The target is a carboxymuconolactone decarboxylase-like domain-containing protein from Deinococci: MPTRSVKPKKPHRKGKAPQPQVNVGSTPQPTAWVRVPLESEVPEDVQALFGKFREKTGFVPNVARNFALMPEHFLRWFRYYDFLMRNEEHSQLSRREREMIAVVVSAANHCEYCLASHSAYLREITGDPVLPEVLAANYRRAHLGPRELALCDFAHKMTHDSAAMTLEDVQVLRSLGLSDPAIFEAAQVAAMFNFTNRLANALGWVPNEVYYRQAREYGEPQG

The starting design is a 63-residue minibinder: MTEKEGVAKFKADFRPIQEKAMEADKELPEEVKDNLRKLLDEIETYEDIRAHLGVMRHFGLID

Co-folded model of the target and the binder:
């Protein structure tokens, strides 16, 4: 039996329920670097939204748990994000195209959270577990057609060097048949992920572990 | 020469250059070529000219 360990004791709990945690390596870790509220501490409308996430997906995304530290900001961000990424009736871009932009932007910003989650969504949408991996590593190797490649180029340039955007970048998309609303939408998707990537990186957001495992088999495209 | 006159001259001079380059390119889809014709027609400013030349270079249609 080893003598008394030199390891410090685990921190004493101060009578609060534990913050959300995930397994990273050999020890559980918090899902953010700032406080993550207990679910009982967030307003009822936020709790109801968490209930809808559980009903639909079987879990509450850590982005929602973490962002709920500021519940009014979270609700306004989520309403816009969800419409932008989920609506079909008012979108000029396919769900595939919007999620490809999300993956390319998130890879360019090195955002673990958004890359993990949106790679999972893109795997589910396409039934192709390889495509998001290639997009993240180097989208120029993904054998994209001209329209999708140009969307990725646009989003990538906007992310890396937005001050260098010119009318030429817009005209390339027009020449490939994108309407002005579609170009506006592509810019909005790229901007949304630049916003969210930077929050996640600045605040140490950790993705739900399930995003790494889901939709890893070849299968039927989902939407 | 005014910007309007300069743009008109550019469009007249460049149109046959664009058509020759697009005809030589067997891989560029006809829809893209049609869009490039439309974009050339819509040029109104020197900034539009610079952007259009950039698009032509993007597709490798000019140097």
């Amino acid at each position: 039996m080893p003598t008394r360990s030199v390891k410090p004791k685990k921190p004493h709990r101060k009578g609060k329920a534990p913050q959300p945690q995930v397994n990273v390596g050999s020890t559980p870790q918090p899902t953010a670097w700032v406080r993550v509220p207990l679910e009982s501490e967030v307003p009822e409308d936020v709790q109801a939204l968490f209930g809808k996430f559980r009903e639909k997906t079987g879990f509450v995304p850590n982005v929602a748990r973490n962002f709920a530290l500021m519940p009014e900001h979270f609700l306004r961000w989520f309403r816009y994000y969800d419409f932008l990424m989920r609506n079909e009736e008012h979108s000029q871009l396919s769900r595939r195209e919007r999620e490809m932009i999300a993956v390319v932007v998130s890879a360019a910003n090195h955002c673990e959270y958004c890359l993990a989650s949106h790679s999972a969504y893109l795997r589910e949408i396409t039934g192709d577990p390889v495509l998001p991996e290639v997009l993240a590593a180097n989208y120029r190797r993904a054998h994209l057609g001209p329209r999708e490649l140009a969307l990725c180029d646009f989003a990538h340039k906007m992310t890396h060097d937005s001050a260098a955007m010119t009318l030429e970048d817009v005209q390339v998309l027009r020449s490939l048949g994108l309407s002005d609303p579609a170009i506006f939408e592509a810019a909005q998707v790229a901007a949304m992920f630049n916003f969210t990537n930077r929050l996640a990186n600045a605040l140490g957001w950790v993705p739900n572990e399930v995003y790494y495992r889901q939709a890893r088999e070849y299968g039927e495209p989902q939407g | 020469m005014t910007e309007k006159e300069g743009v008109a001259k550019f469009k007249a001079d460049f149109r046959p250059i664009q058509e020759k380059a697009m005809e030589a390119d067997k891989e560029l889809p006809e829809e893209v070529k049609d869009n490039l014709r439309k974009l050339l027609d819509e040029i109104e400013t020197y900034e539009d000219i610079r952007a259009h030349l950039g698009v032509m270079r993007h597709f490798g249609l000019i140097d």

The site on the target is mostly helical. It offers the nonpolar P146, L149, A150, L167, V172 and L176, the polar or charged D153, E168, Q171, R174 and S175, and G177 in a loop. All structures here, and the effects of all changes, are computed rather than measured. Each trial changes the baseline, the best design so far. At first that is the starting design, which has no reliable placement on the target.

## Trial 1

Problem: In predicted binding, is N35R with L36H, in the binder's second helix, an improvement or a regression?

Solution: A regression, so the baseline stays. The changes add a long, positive side chain and replace a hydrophobic one with a polar ring. Neither design docks convincingly, so contacts cannot explain the difference.

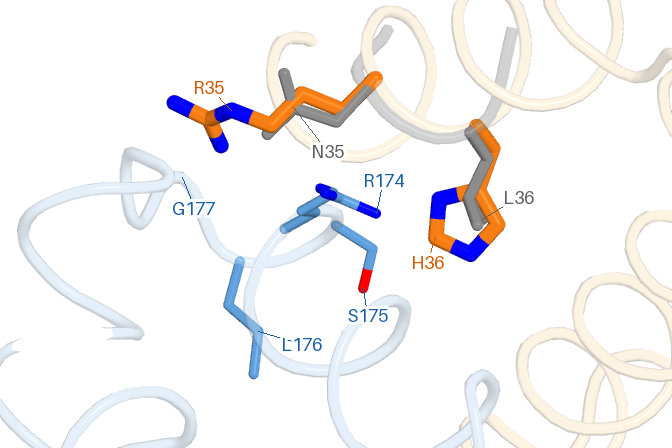
Binder changes N35R and L36H near target R174, S175, L176 and G177, with old side chains gray, new ones orange and target residues blue. These views use one predicted model apiece and draw its polar contacts as dashes; the text follows the consensus of the predictions, so the two can differ.

## Trial 2

Problem: With E31K in helix 2 and D48V and A51L in helix 3, is the binder predicted to hold the target more tightly?

Solution: Seemingly not; its modelled grip loosens, and we discard the changes. Reversing one charge and adding hydrophobic side chains still leaves the binder without a settled position.

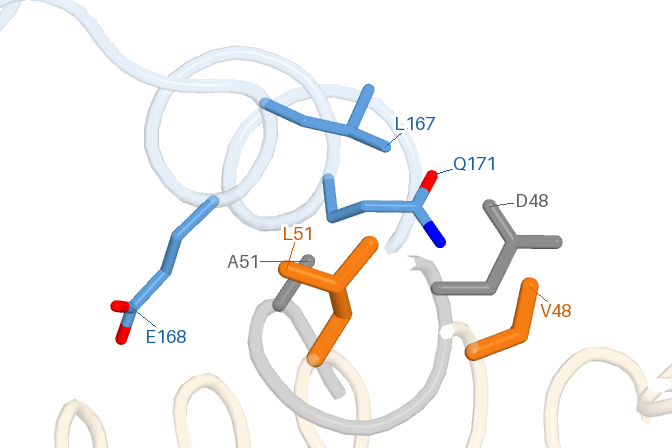
A51L and D48V with target L167, E168 and Q171.

## Trial 3

Problem: How do A51H and V55I, a turn apart on helix 3, affect predicted recognition of the target?

Solution: Recognition suffers, and the baseline stands. Both side chains grow, but the placement remains too uncertain to say whether crowding is responsible.

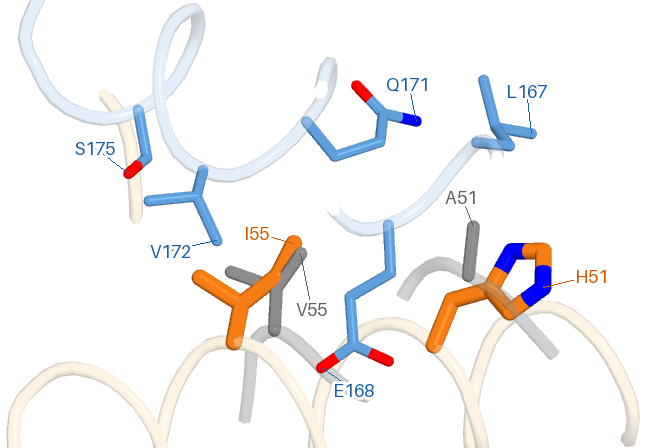
V55I and A51H with target L167, E168, Q171, V172 and S175.

## Trial 4

Problem: Do D48E and H58W, both in helix 3, improve or worsen predicted binding?

Solution: They improve it greatly, and this becomes the baseline. The binder now has a well-defined position. Its W58 lies against target P146, L149, A150, V172 and L176 and forms a hydrogen bond to D153, while its E48 rests on target L167.

Tryptophan suits such a patch: its broad ring covers nonpolar surface, and its ring NH can donate a hydrogen bond to a carboxylate. The contacts suggest that W58 is the anchor, although the two changes arrive together.

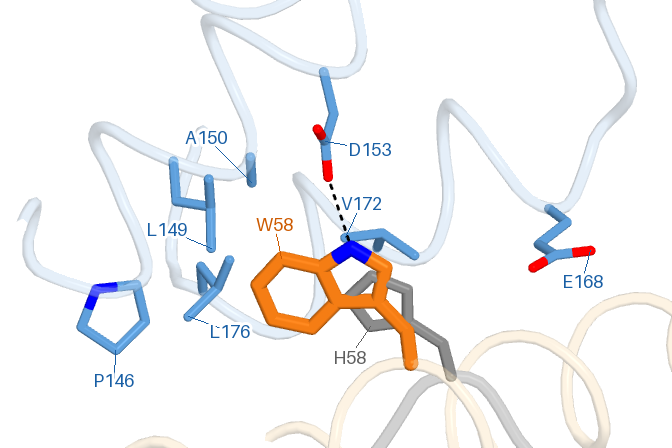
H58W with target P146, L149, A150, D153, V172 and L176.

## Trial 5

Problem: Is the predicted hold any tighter with A51L and F59W in helix 3?

Solution: Seemingly not; it is far looser, and we keep the baseline. There, binder A51 sits against target L167 and E168, and binder F59 against S175 and L176. With both enlarged, the binder loses its defined position. One or both places may lack room for the extra bulk.

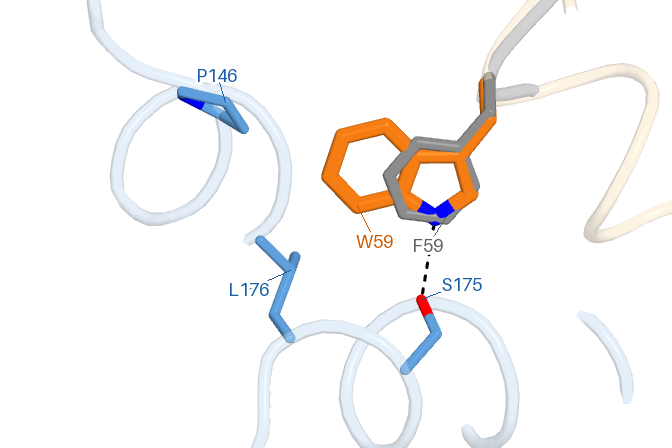
F59W with target P146, S175 and L176.

## Trial 6

Problem: What do A51E, W58F and F59L, all in helix 3, do to predicted recognition?

Solution: Recognition suffers badly, so none is kept. The docking becomes unreliable, and there are several plausible reasons. Phenylalanine at 58 is smaller than tryptophan and cannot donate the hydrogen bond to target D153. Glutamate at 51 brings negative charge toward target E168, and leucine at 59 removes the ring beside target S175 and L176.

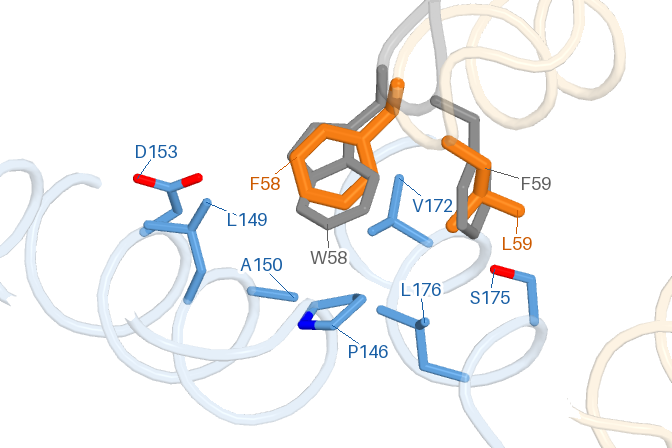
W58F and F59L with target P146, L149, A150, D153, V172, S175 and L176.

## Trial 7

Problem: Is L36F in helix 2, with E48F in helix 3, a predicted step forward or back?

Solution: A large step back, leaving the baseline in place. Binder L36 only grazes target S175, and binder E48 leans on L167. With phenylalanine at both positions, no dependable complex emerges. Rigid rings may fit these places poorly, even with a hydrophobic target leucine nearby.

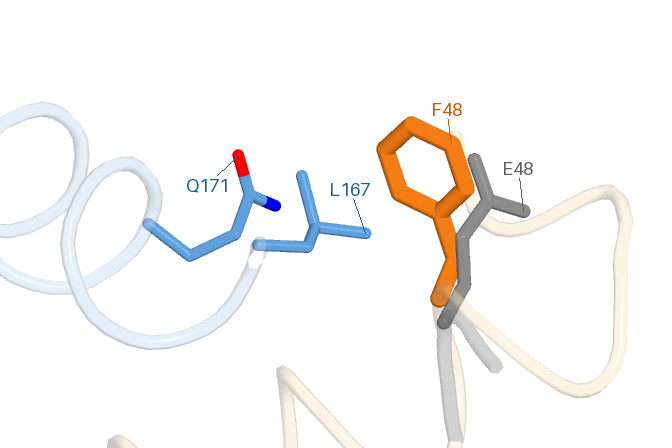
E48F with target L167 and Q171.

## Trial 8

Problem: Do E44K, in a binder loop, and F59H, in helix 3, tighten the predicted grip?

Solution: Seemingly yes, and both pass into the baseline. Binder H59 keeps phenylalanine's contact with target L176 and forms a hydrogen bond to S175. Histidine offers a compact ring with polar nitrogens, a sensible match for a leucine beside a serine.

Position 44 makes no lasting contact before or after. The new bond is therefore the visible explanation, though the charge reversal could also contribute.

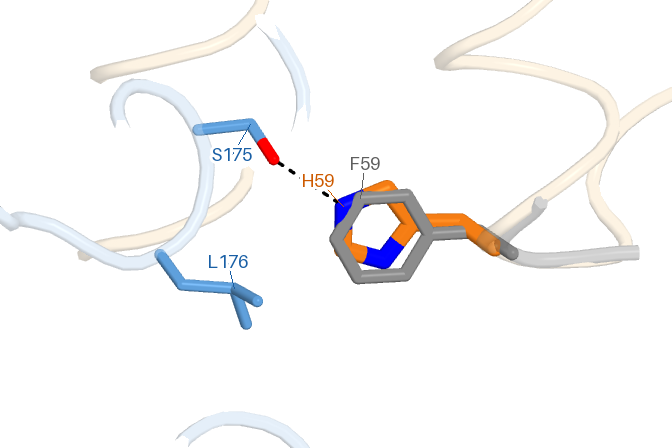
F59H with target S175 and L176.

## Trial 9

Problem: How does predicted recognition respond to E31D in helix 2 and R50K in helix 3?

Solution: Recognition improves, and we carry both forward. Each change preserves charge. Binder E31 brushes target G177, whereas the shorter D31 has no stable contact, and position 50 has none in either design. The contacts do not explain this gain.

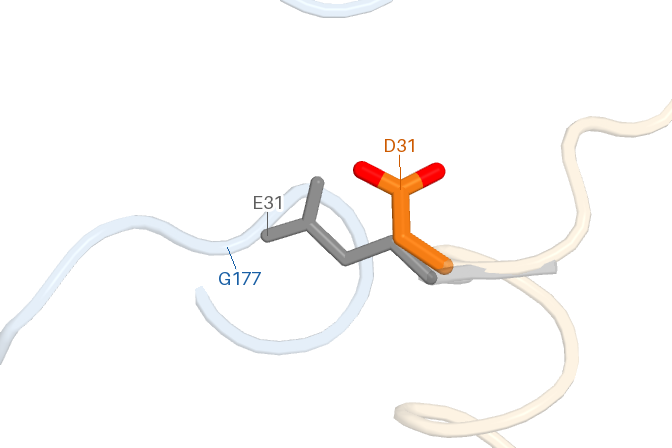
E31D with target G177.

## Trial 10

Problem: Are P16G and Q18M in helix 1, with K26P in a loop, better or worse for predicted binding?

Solution: Neither; the variant performs on par, and the baseline stays. None of these positions engages the target before or after. Elsewhere, binder E47 comes to rest on target L167, without a clear benefit.

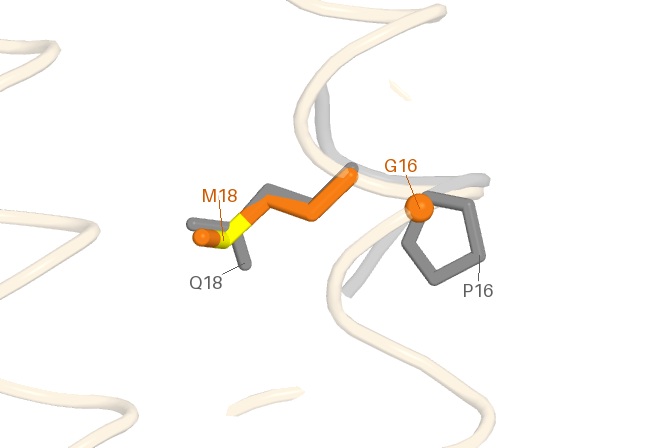
P16G and Q18M, with no target residue close enough to draw.

## Trial 11

Problem: With N35E in helix 2 and V55D in helix 3, is the binder expected to hold on more firmly?

Solution: Seemingly not; its predicted hold is far weaker, and both changes are dropped. In the baseline, binder N35 touches target S175 and hydrogen-bonds to its backbone, while binder V55 nestles against Q171 and V172. The variant has no trustworthy placement.

Glutamate lacks asparagine's donor NH₂ group, and aspartate at 55 would put a charge against a nonpolar valine. Either could account for the loss.

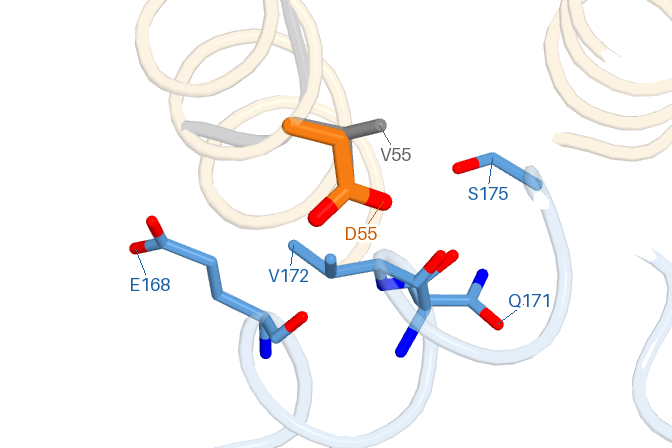
V55D, with the variant laid onto the earlier design's pose, beside target E168, Q171, V172 and S175.

## Trial 12

Problem: What is the effect of D34A in helix 2 and H52L in helix 3 on predicted recognition?

Solution: Recognition suffers, so the baseline holds. Neither position has a persistent target contact in either design. Binder L39 gains a contact with target Q171, and binder E47 with L167. The cause of the decline is not visible, but added contacts evidently do not guarantee a better prediction.

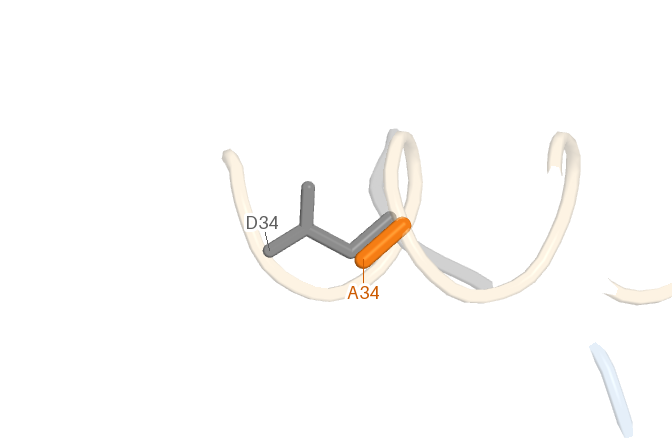
D34A, with no target residue near enough to draw.

## Trial 13

Problem: Are the loop changes P29A and D63N, with Y46N in helix 3, a predicted improvement or a regression?

Solution: An improvement, and all three join the baseline. None contacts the target consistently, before or after. Binder E47 now lies against target L167, but that also happens in trials 10 and 12 without a gain. An indirect effect on the binder's shape or charge is possible, though the contacts leave this open.

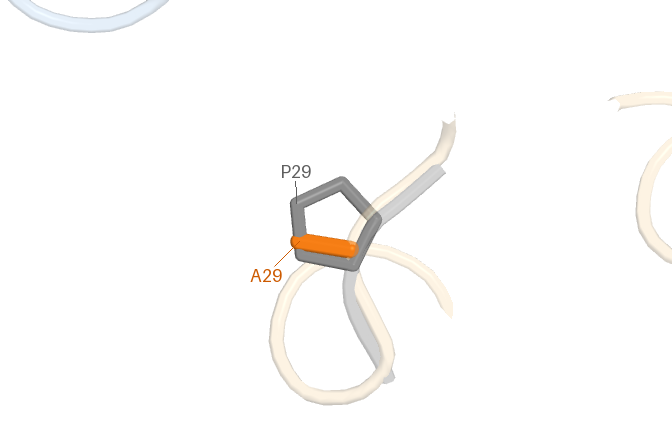
P29A, with no target residue close enough to draw.

## Trial 14

Problem: Does the modelled grip tighten with L36Q in helix 2 and A51D in helix 3?

Solution: Seemingly not; it loosens sharply, and we retain the baseline. Binder L36's light touch on target S175 and A51's fit against L167 and E168 give way to an uncertain placement. Aspartate may repel target E168, but neutral replacements at 51 also appear only in poorer designs, so size may matter too. Glutamine at 36 could disturb the binder's own packing.

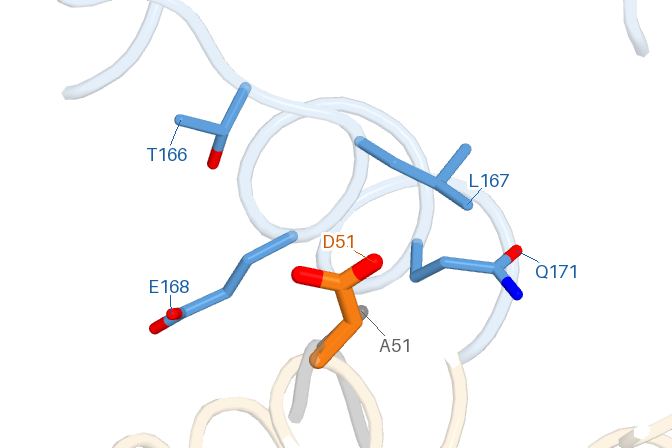
A51D with target T166, L167, E168 and Q171.

## Trial 15

Problem: How do V32Q in helix 2 and E48D in helix 3 bear on predicted recognition?

Solution: Recognition suffers, and neither change is kept. Binder V32 skims target S175 and L176, whereas Q32 presses on L176 alone. At 48, both glutamate and aspartate now make only glancing contact with target L167. A polar amide beside leucine may be a poor trade, and aspartate generally favors helices less than glutamate does.

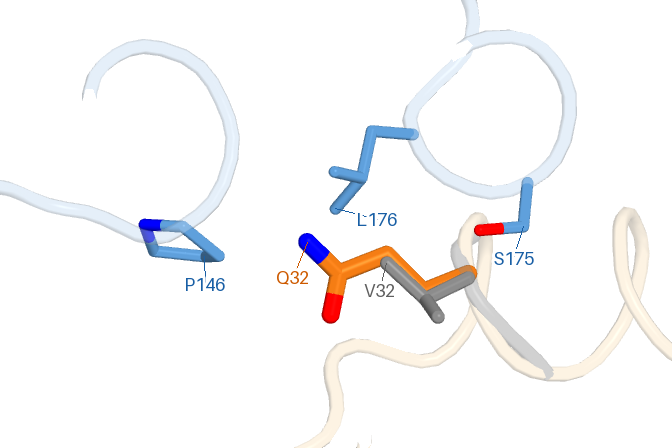
V32Q with target P146, S175 and L176.

## Trial 16

Problem: Do L39Q in helix 2 and E48V in helix 3 raise or lower predicted binding?

Solution: They lower it greatly, and the baseline stays. Binder L39 lies against target R174 and S175. Q39 keeps the S175 contact and hydrogen-bonds to the backbone of Q171, but loses R174. Binder V48 sits more closely on target L167, while E47 loses its contact there. The new interactions apparently fail to repay the lost packing, and valine's weaker helix preference may add to the cost.

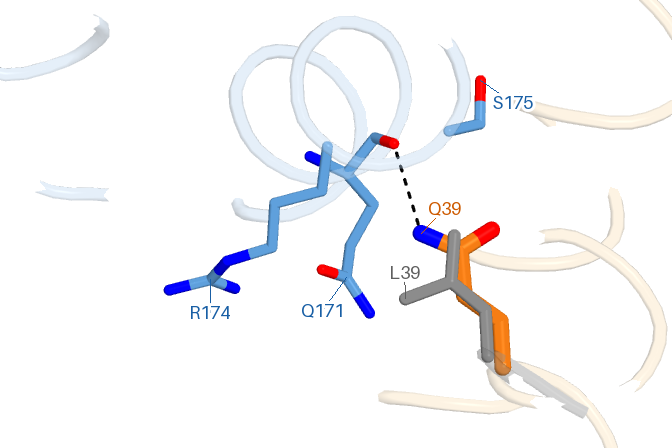
L39Q with target Q171, R174 and S175.

## What the target wants

The best design overall comes from trial 13: MTEKEGVAKFKADFRPIQEKAMEADKELAEDVKDNLRKLLDEIKTNEEIKAHLGVMRWHGLIN

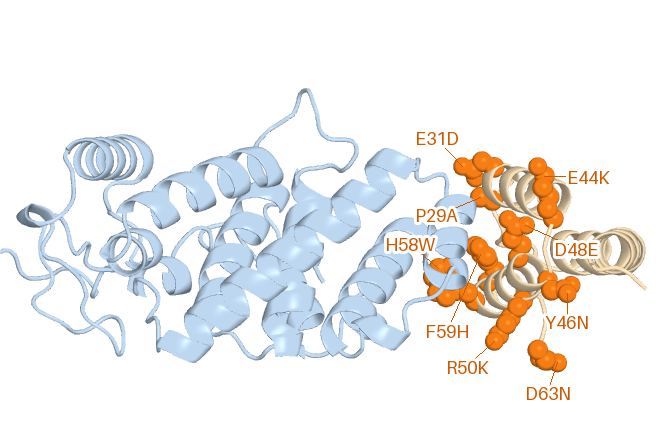
The whole final complex, with the target pale blue, the binder pale orange and side chains that differ from the start as orange spheres.

This design carries P29A, E31D, E44K, Y46N, D48E, R50K, H58W, F59H and D63N. It has a confidently modelled interface and is predicted to bind far better than the start. Because every trial combines changes, the preferences of individual positions are inferences.

The predictions favor an interface led by binder helix 3. Tryptophan at 58 covers the target's nonpolar patch of P146, L149, A150, V172 and L176 and bonds to D153. Histidine at 59 meets target L176 and bonds to S175. Compact nonpolar side chains suit the middle of the helix: alanine at 51 against target L167 and E168, and valine at 55 against Q171 and V172. Binder E47 rests on target L167, with glutamate also preferred at neighboring 48. From helix 2, the predictions favor asparagine at 35 to bond with the backbone of target S175, and leucine at 39 against R174 and S175.

They disfavor designs with extra bulk or negative charge at binder positions 51 and 55, phenylalanine at 58, tryptophan or leucine at 59, a charge at 35, or polar replacements for V32, L36 and L39. Variants with hydrophobic residues at 48 also fare worse, despite the target leucine beside it.